A phenylalanine on a strand, among aspartates and glutamates, marks this site on a DUF7716 domain-containing protein from Flavobacterium. The binder is an arginine-rich miniprotein of 89 residues. Every structure and outcome here is a computer prediction, not a measurement.

Target: MPDFKNKTWVLSDFVPFVQAKKDRALTYDSNYYYSVYVPDHIDSLSAEMTVYIGDTSEIDDDDNEIYPPDVLEMNFWFGYSCDNFQDVIDLATKQNPNVSISQIVDCLNHYSQYDDFLDIN

Starting binder: DDDDDRRELRRRLRRVVEYEIERVLREAEEGRGRGRVRELIVDLPAEDAEKFRRQLHRQYSRYVYIRIRVLDADGDLVRVSISLLPRPV

Folding the sequences together gives this model.
Amino acid sequence: MPDFKNKTWVLSDFVPFVQAKKDRALTYDSNYYYSVYVPDHIDSLSAEMTVYIGDTSEIDDDDNEIYPPDVLEMNFWFGYSCDNFQDVIDLATKQNPNVSISQIVDCLNHYSQYDDFLDIN
Amino acid sequence: DDDDDRRELRRRLRRVVEYEIERVLREAEEGRGRGRVRELIVDLPAEDAEKFRRQLHRQYSRYVYIRIRVLDADGDLVRVSISLLPRPV
Repeated sequence: MPDFKNKTWVLSDFVPFVQAKKDRALTYDSNYYYSVYVPDHIDSLSAEMTVYIGDTSEIDDDDNEIYPPDVLEMNFWFGYSCDNFQDVIDLATKQNPNVSISQIVDCLNHYSQYDDFLDIN
Repeated sequence: DDDDDRRELRRRLRRVVEYEIERVLREAEEGRGRGRVRELIVDLPAEDAEKFRRQLHRQYSRYVYIRIRVLDADGDLVRVSISLLPRPV
């Protein structure tokens, strides 16, 4: 199990980790697949917020979502698949290699609201 | 019963989306529909829309880009467009 999973991160610490592609294996490895869980009942993320990086939840036969126990204890819920989280950060960084964490957080919040990428230019 | 009906509706909608995702991916592999967006129009309770959006992203974002837009709202219902585009290899 990769060391970055199954624990909390401050968002401003995890974003550079993703920019460096440290959350990805050189070849496909299902152990590197993750979801980003965020606090319930918030309108938007900030750089200082805590997120949880963990295994993707399942949906059982009764349409119940089976979250990791830590996520339930913190009252977090699904925020992003790693696919979309990585896409947002990678695109923002490609547009401006000096992009700020604050700008990347704006892109993440835009994506969660619109399912689309915010142009930072 | 009412909870069972809503649960069954969500399951049915997920299966419809999964079927369309399989078609989109198969057509792209065969060289048909190269980058064409497939759109579904569905109606669902407004209170379920965000949960449904999150479920689709959780289950299928690995395979397709998913974009959901509210087209119309009427009382407790929303009509949404679900756009699907295969992710690049």

All swaps are in the binder, and each variant is compared with the working design, the best so far.

## Variant 1

Q: What do p.Arg10Glu and p.Arg54Met do?

A: The variant comes out far behind in the prediction, with no reliable binding mode. Arg10, in helix 1, had paired with target Asp63, which glutamate would probably repel. Arg54, in helix 2, had rested against target Trp77 and Phe78. Either loss could be responsible.

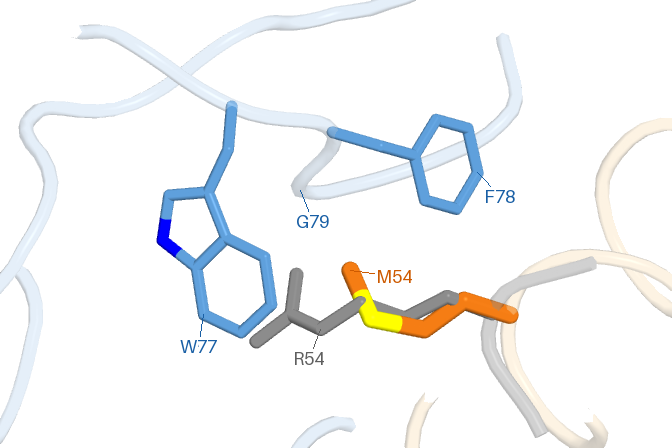
The p.Arg54Met swap beside target Trp77 and Phe78, with the old side chain gray, the new one orange and target residues blue. Throughout, dashed lines are the polar contacts of just the one model drawn; the text follows the consensus of the predictions, so the two can differ.

## Variant 2

Q: How do p.Arg14Ser and p.His57Asn fare?

A: They fall far behind, and the model cannot place the binder with confidence. Arg14 in helix 1 had a salt bridge to target Asp63, while His57 in helix 2 hydrogen-bonded to target Asn84 and Asp115. The shorter, neutral replacements may not sustain those links.

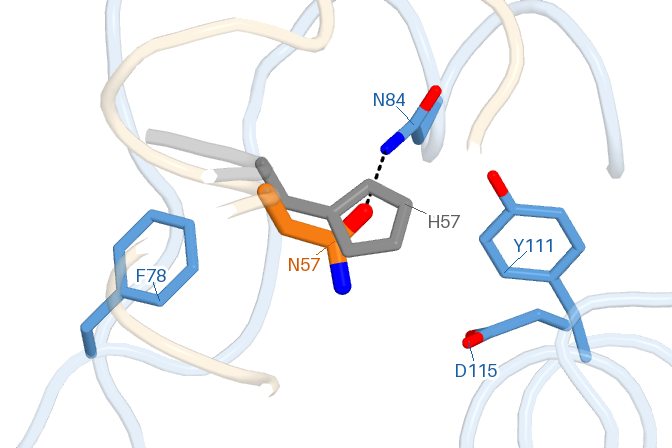
The p.His57Asn swap near target Phe78, Asn84 and Asp115.

## Variant 3

Q: What happens with p.Arg58Ile in helix 2?

A: It comes out ahead in the prediction and enters the working design. Arginine formed a salt bridge with target Glu65. Isoleucine gives that up but still nestles against target Ile59 and Phe78, while binder Arg54 takes over the pairing with Glu65. A compact hydrophobic side chain seems to suit this nonpolar patch.

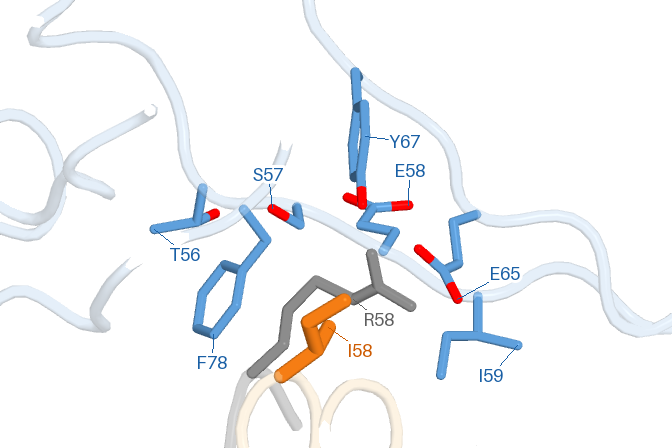
The p.Arg58Ile swap among target Ser57, Ile59, Glu65 and Phe78.

## Variant 4

Q: Where do p.Arg53Glu and p.Arg67Gln leave the design?

A: Far behind in the prediction. In helix 2, Glu53 puts a negative charge beside target Asp115, formerly its position's salt-bridge partner. On strand 2, Gln67 loses arginine's pairing with target Asp116. Both changes plausibly clash with the needs of this acidic loop.

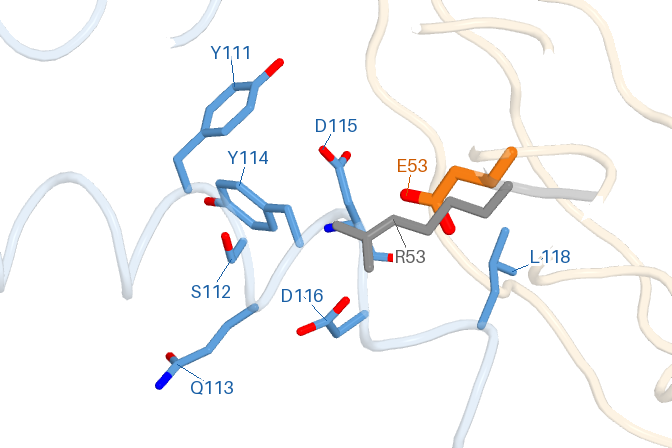
The p.Arg53Glu swap beside target Ser112, Asp115 and Asp116.

## Variant 5

Q: What follows from p.His57Arg with p.Ile68Lys?

A: The prediction puts them far behind and yields no trustworthy complex. His57 had hydrogen-bonded to target Asp115, as had the backbone of Ile68 on strand 2. Arginine may be too bulky, or lysine may unsettle the strand, but the two cannot be separated.

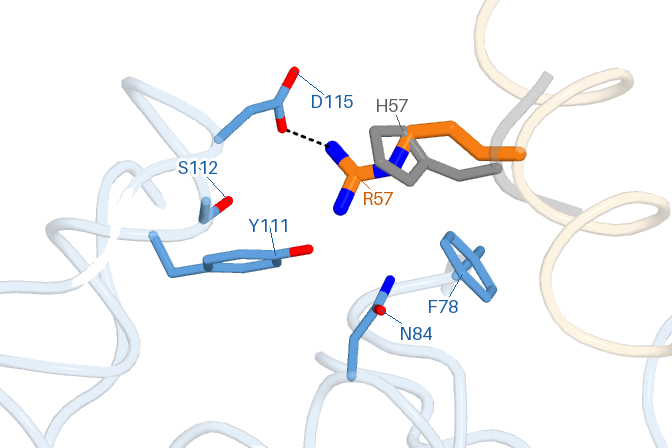
The p.His57Arg swap near target Phe78, Tyr111 and Asp115.

## Variant 6

Q: What about p.Glu50Asp, p.Ile58Val and p.Arg67Lys?

A: They come out about level and are not kept. Position 50 in helix 2 has no lasting target contact either way. The smaller Val58 retains only target Phe78, and Lys67 preserves the salt bridge to target Asp116. These conservative swaps appear tolerable together.

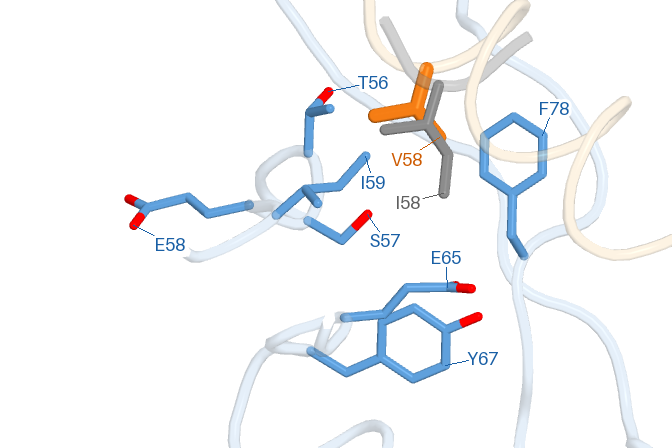
The p.Ile58Val swap near target Ile59, Glu65 and Phe78.

## Variant 7

Q: How do p.His57Lys, p.Ile68Met and p.Leu77Met compare?

A: This variant pulls ahead in the prediction, and all three swaps carry forward. Lys57 still lies against target Phe78 and replaces histidine's hydrogen bond to target Asp115 with a salt bridge. Met68 keeps the backbone bond to Asp115, and position 77 on strand 3 stays off the interface. The new charge pair is a plausible cause, though it is not isolated.

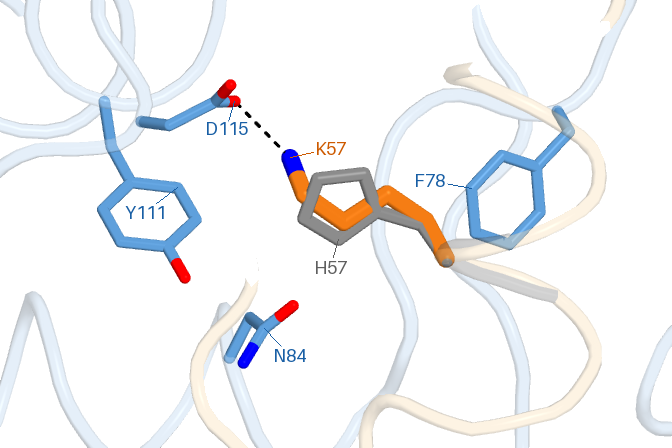
The p.His57Lys swap near target Phe78 and Asp115.

## Variant 8

Q: What does p.Asp1Ser do?

A: The prediction is essentially unchanged, and the swap is dropped. Neither side chain at the binder's N-terminus holds onto the target, so this charge probably matters little.

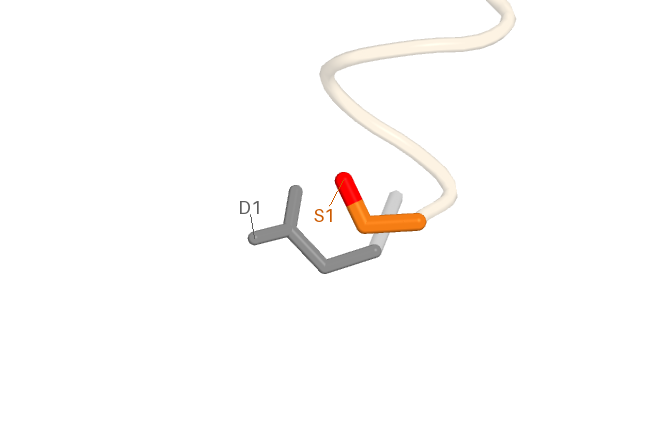
The p.Asp1Ser swap, with no target residue near enough to draw.

## Variant 9

Q: What results from p.Arg14Leu, p.Gln55Trp and p.Arg87Leu?

A: They come out behind in the prediction. Leu14 loses the salt bridge to target Asp63, and Leu87, in the binder's final loop, loses those to target Asp83 and Asp87. Trp55 in helix 2 still meets target Ile59 and Glu65, but binder Ile58 loses touch with both. Lost charge and crowding may each contribute.

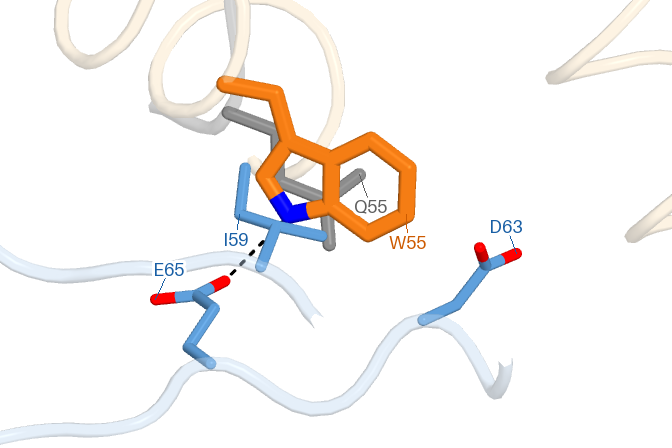
The p.Gln55Trp swap beside target Ile59, Asp63 and Glu65.

## Variant 10

Q: How do p.Arg14Ile and p.Arg67Tyr perform?

A: In the prediction, they finish behind. Ile14 cannot pair with target Asp63. Arg67 had leaned on target Asp115, whereas tyrosine only grazes it and target Phe117. Uncharged side chains seem poorly matched to these acidic surroundings.

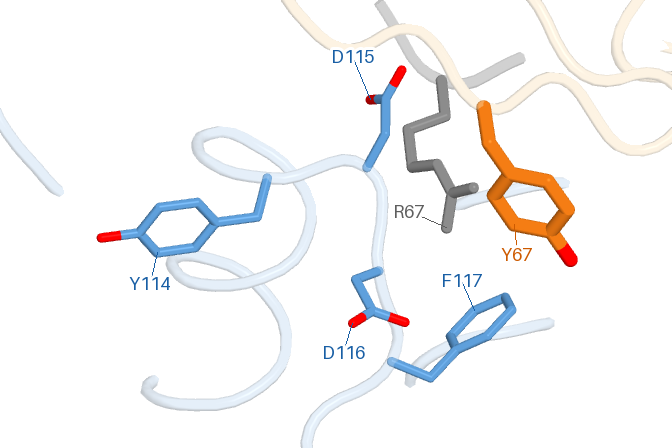
The p.Arg67Tyr swap near target Asp115, Asp116 and Phe117.

## Variant 11

Q: What is the effect of p.Arg7Ala and p.Ile58Ala?

A: The pair lands behind the working design. In helix 1, Ala7 only brushes target Asp62 and Asp63, where arginine had packed. Ala58 keeps just target Phe78. Valine did the same in a variant that stayed level, so those lost contacts alone may not explain the drop.

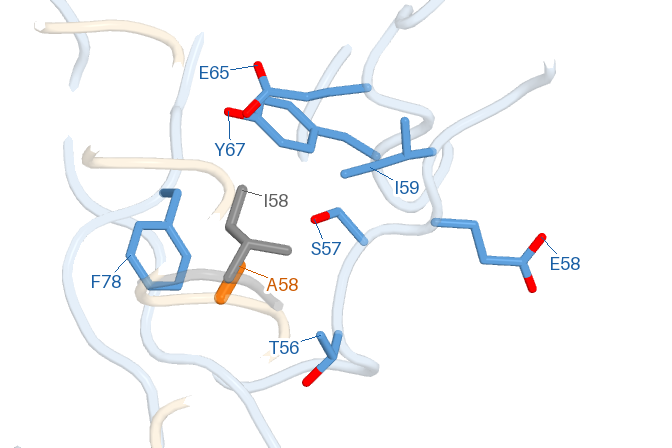
The p.Ile58Ala swap near target Ile59, Glu65 and Phe78.

## Variant 12

Q: Where do p.Leu13Ala and p.Asp48Glu place?

A: They come out ahead in the prediction, and both join the working design. Neither position, in helices 1 and 2 respectively, steadily touches the target before or after, so their own contacts offer no explanation. Binder Arg11 and Lys51 gain links to target Asp63, perhaps through a small shift of the helices.

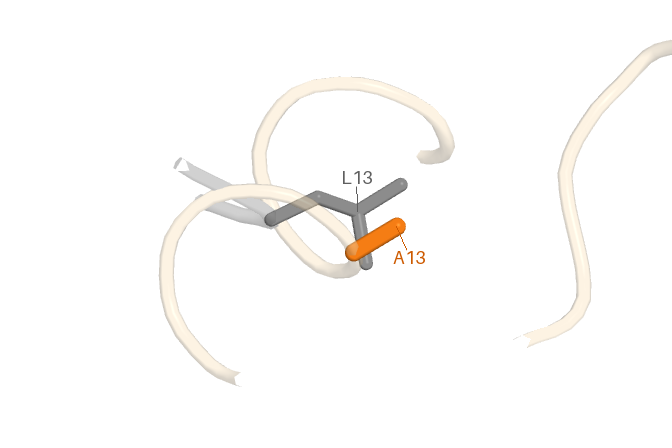
The p.Leu13Ala swap, with no target residue within drawing range.

## Variant 13

Q: What happens with p.Arg53Leu and p.Lys57Arg?

A: The variant drops far behind in the prediction. Leu53 forfeits a salt bridge to target Asp115 and a hydrogen bond to the backbone of target Ser112. Arg57 keeps lysine's pairing with Asp115 but leaves target Phe78 for Tyr111. Both the lost charge and the altered packing are suspects.

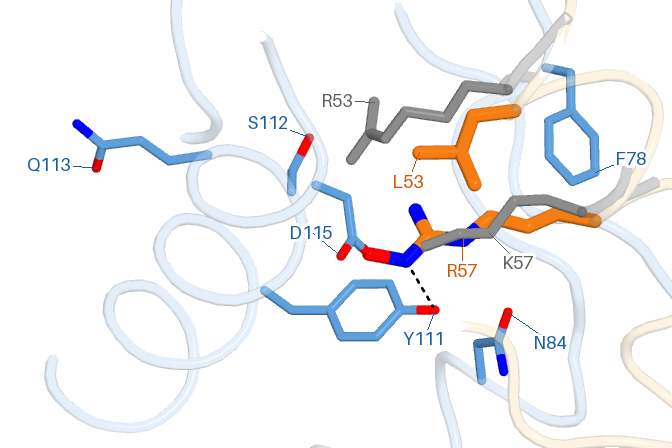
The p.Lys57Arg and p.Arg53Leu swaps near target Phe78, Tyr111, Ser112 and Asp115.

## Variant 14

Q: How do p.Arg14Gln, p.Tyr65Arg and p.Arg87Leu fare?

A: The prediction places them behind. On strand 2, Arg65 trades tyrosine's hydrogen bond to target Asp87 for a salt bridge to target Asp116. Gln14 lets go of target Asp63, and Leu87 of target Asp83 and Asp87. The new pairing apparently does not offset these losses.

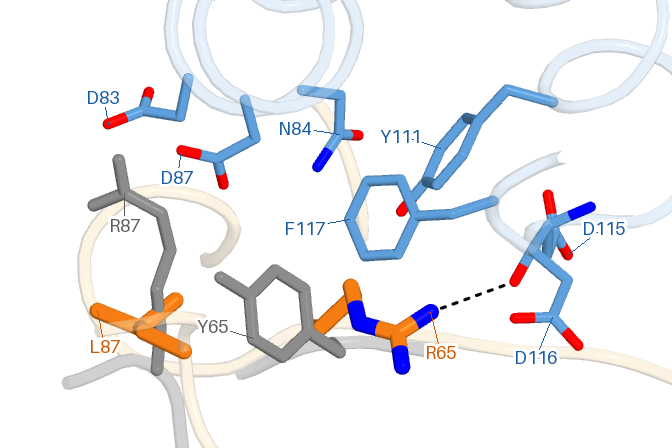
The p.Tyr65Arg and p.Arg87Leu swaps near target Asp83, Asp87, Asp116 and Phe117.

## Variant 15

Q: What do p.Ile58Leu and p.Arg67Leu bring?

A: They come out behind. Leu58 touches the same target residues as isoleucine, while Leu67 sits against target Asp115 and Asp116 without arginine's salt bridge. The missing charge is the likelier cause, although leucine's shape at 58 could also matter.

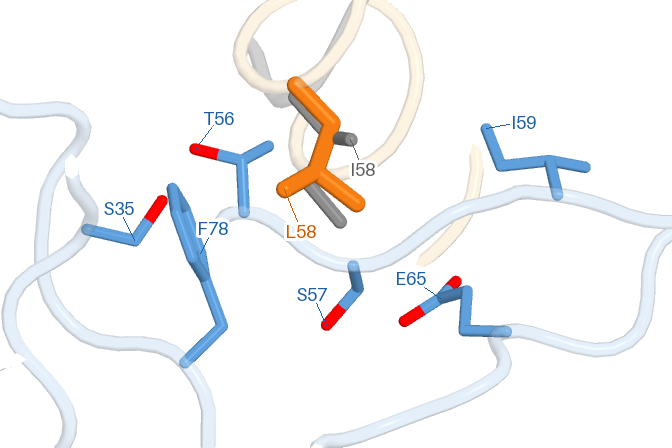
The p.Ile58Leu swap among target Ser57, Ile59, Glu65 and Phe78.

## Variant 16

Q: What does p.Lys57Asn do alone?

A: It falls behind in the prediction. Asparagine hydrogen-bonds to target Asn84 but gives up lysine's packing on target Phe78 and salt bridge to target Asp115. This suggests that lysine's reach and charge are useful here.

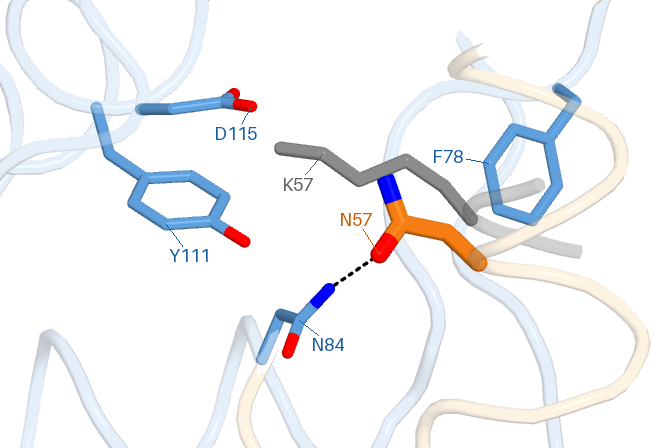
The p.Lys57Asn swap near target Phe78, Asn84 and Asp115.

## The resulting design

Variant 12 is the best overall and comes out far ahead of the start, with a confidently predicted interface. It carries p.Leu13Ala, p.Asp48Glu, p.His57Lys, p.Arg58Ile, p.Ile68Met and p.Leu77Met.

Final binder: DDDDDRRELRRRARRVVEYEIERVLREAEEGRGRGRVRELIVDLPAEEAEKFRRQLKIQYSRYVYIRMRVLDADGDMVRVSISLLPRPV

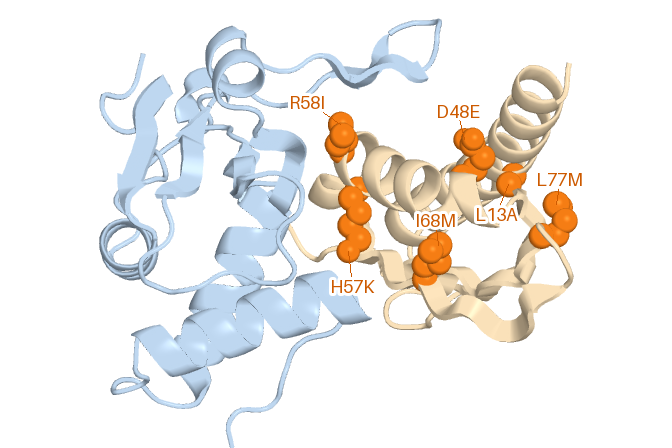
The final complex, with the target pale blue, the binder pale orange and side chains that differ from the start as orange spheres.

## What this target wants

The predictions favor a hydrophobic contact ringed by positive charge. At the center, binder Ile58 sits against target Ile59 and Phe78, with valine apparently tolerated. Binder Lys57 spans target Phe78 and Asp115 and is preferred to asparagine. These two positions have the only evidence from single swaps at the interface.

Around them, the favored binder has arginines at 7, 10, 11 and 14 facing target Asp63, at 53 facing Asp115, at 54 facing Glu65, and at 87 facing Asp83 and Asp87. Binder position 67 appears to accept arginine or lysine opposite target Asp116, while the backbone of binder residue 68 bonds to target Asp115.

The predictions argue against acidic or uncharged replacements at these basic positions, and against arginine at 57 or alanine at 58. Those warnings come from combined swaps, so each is provisional.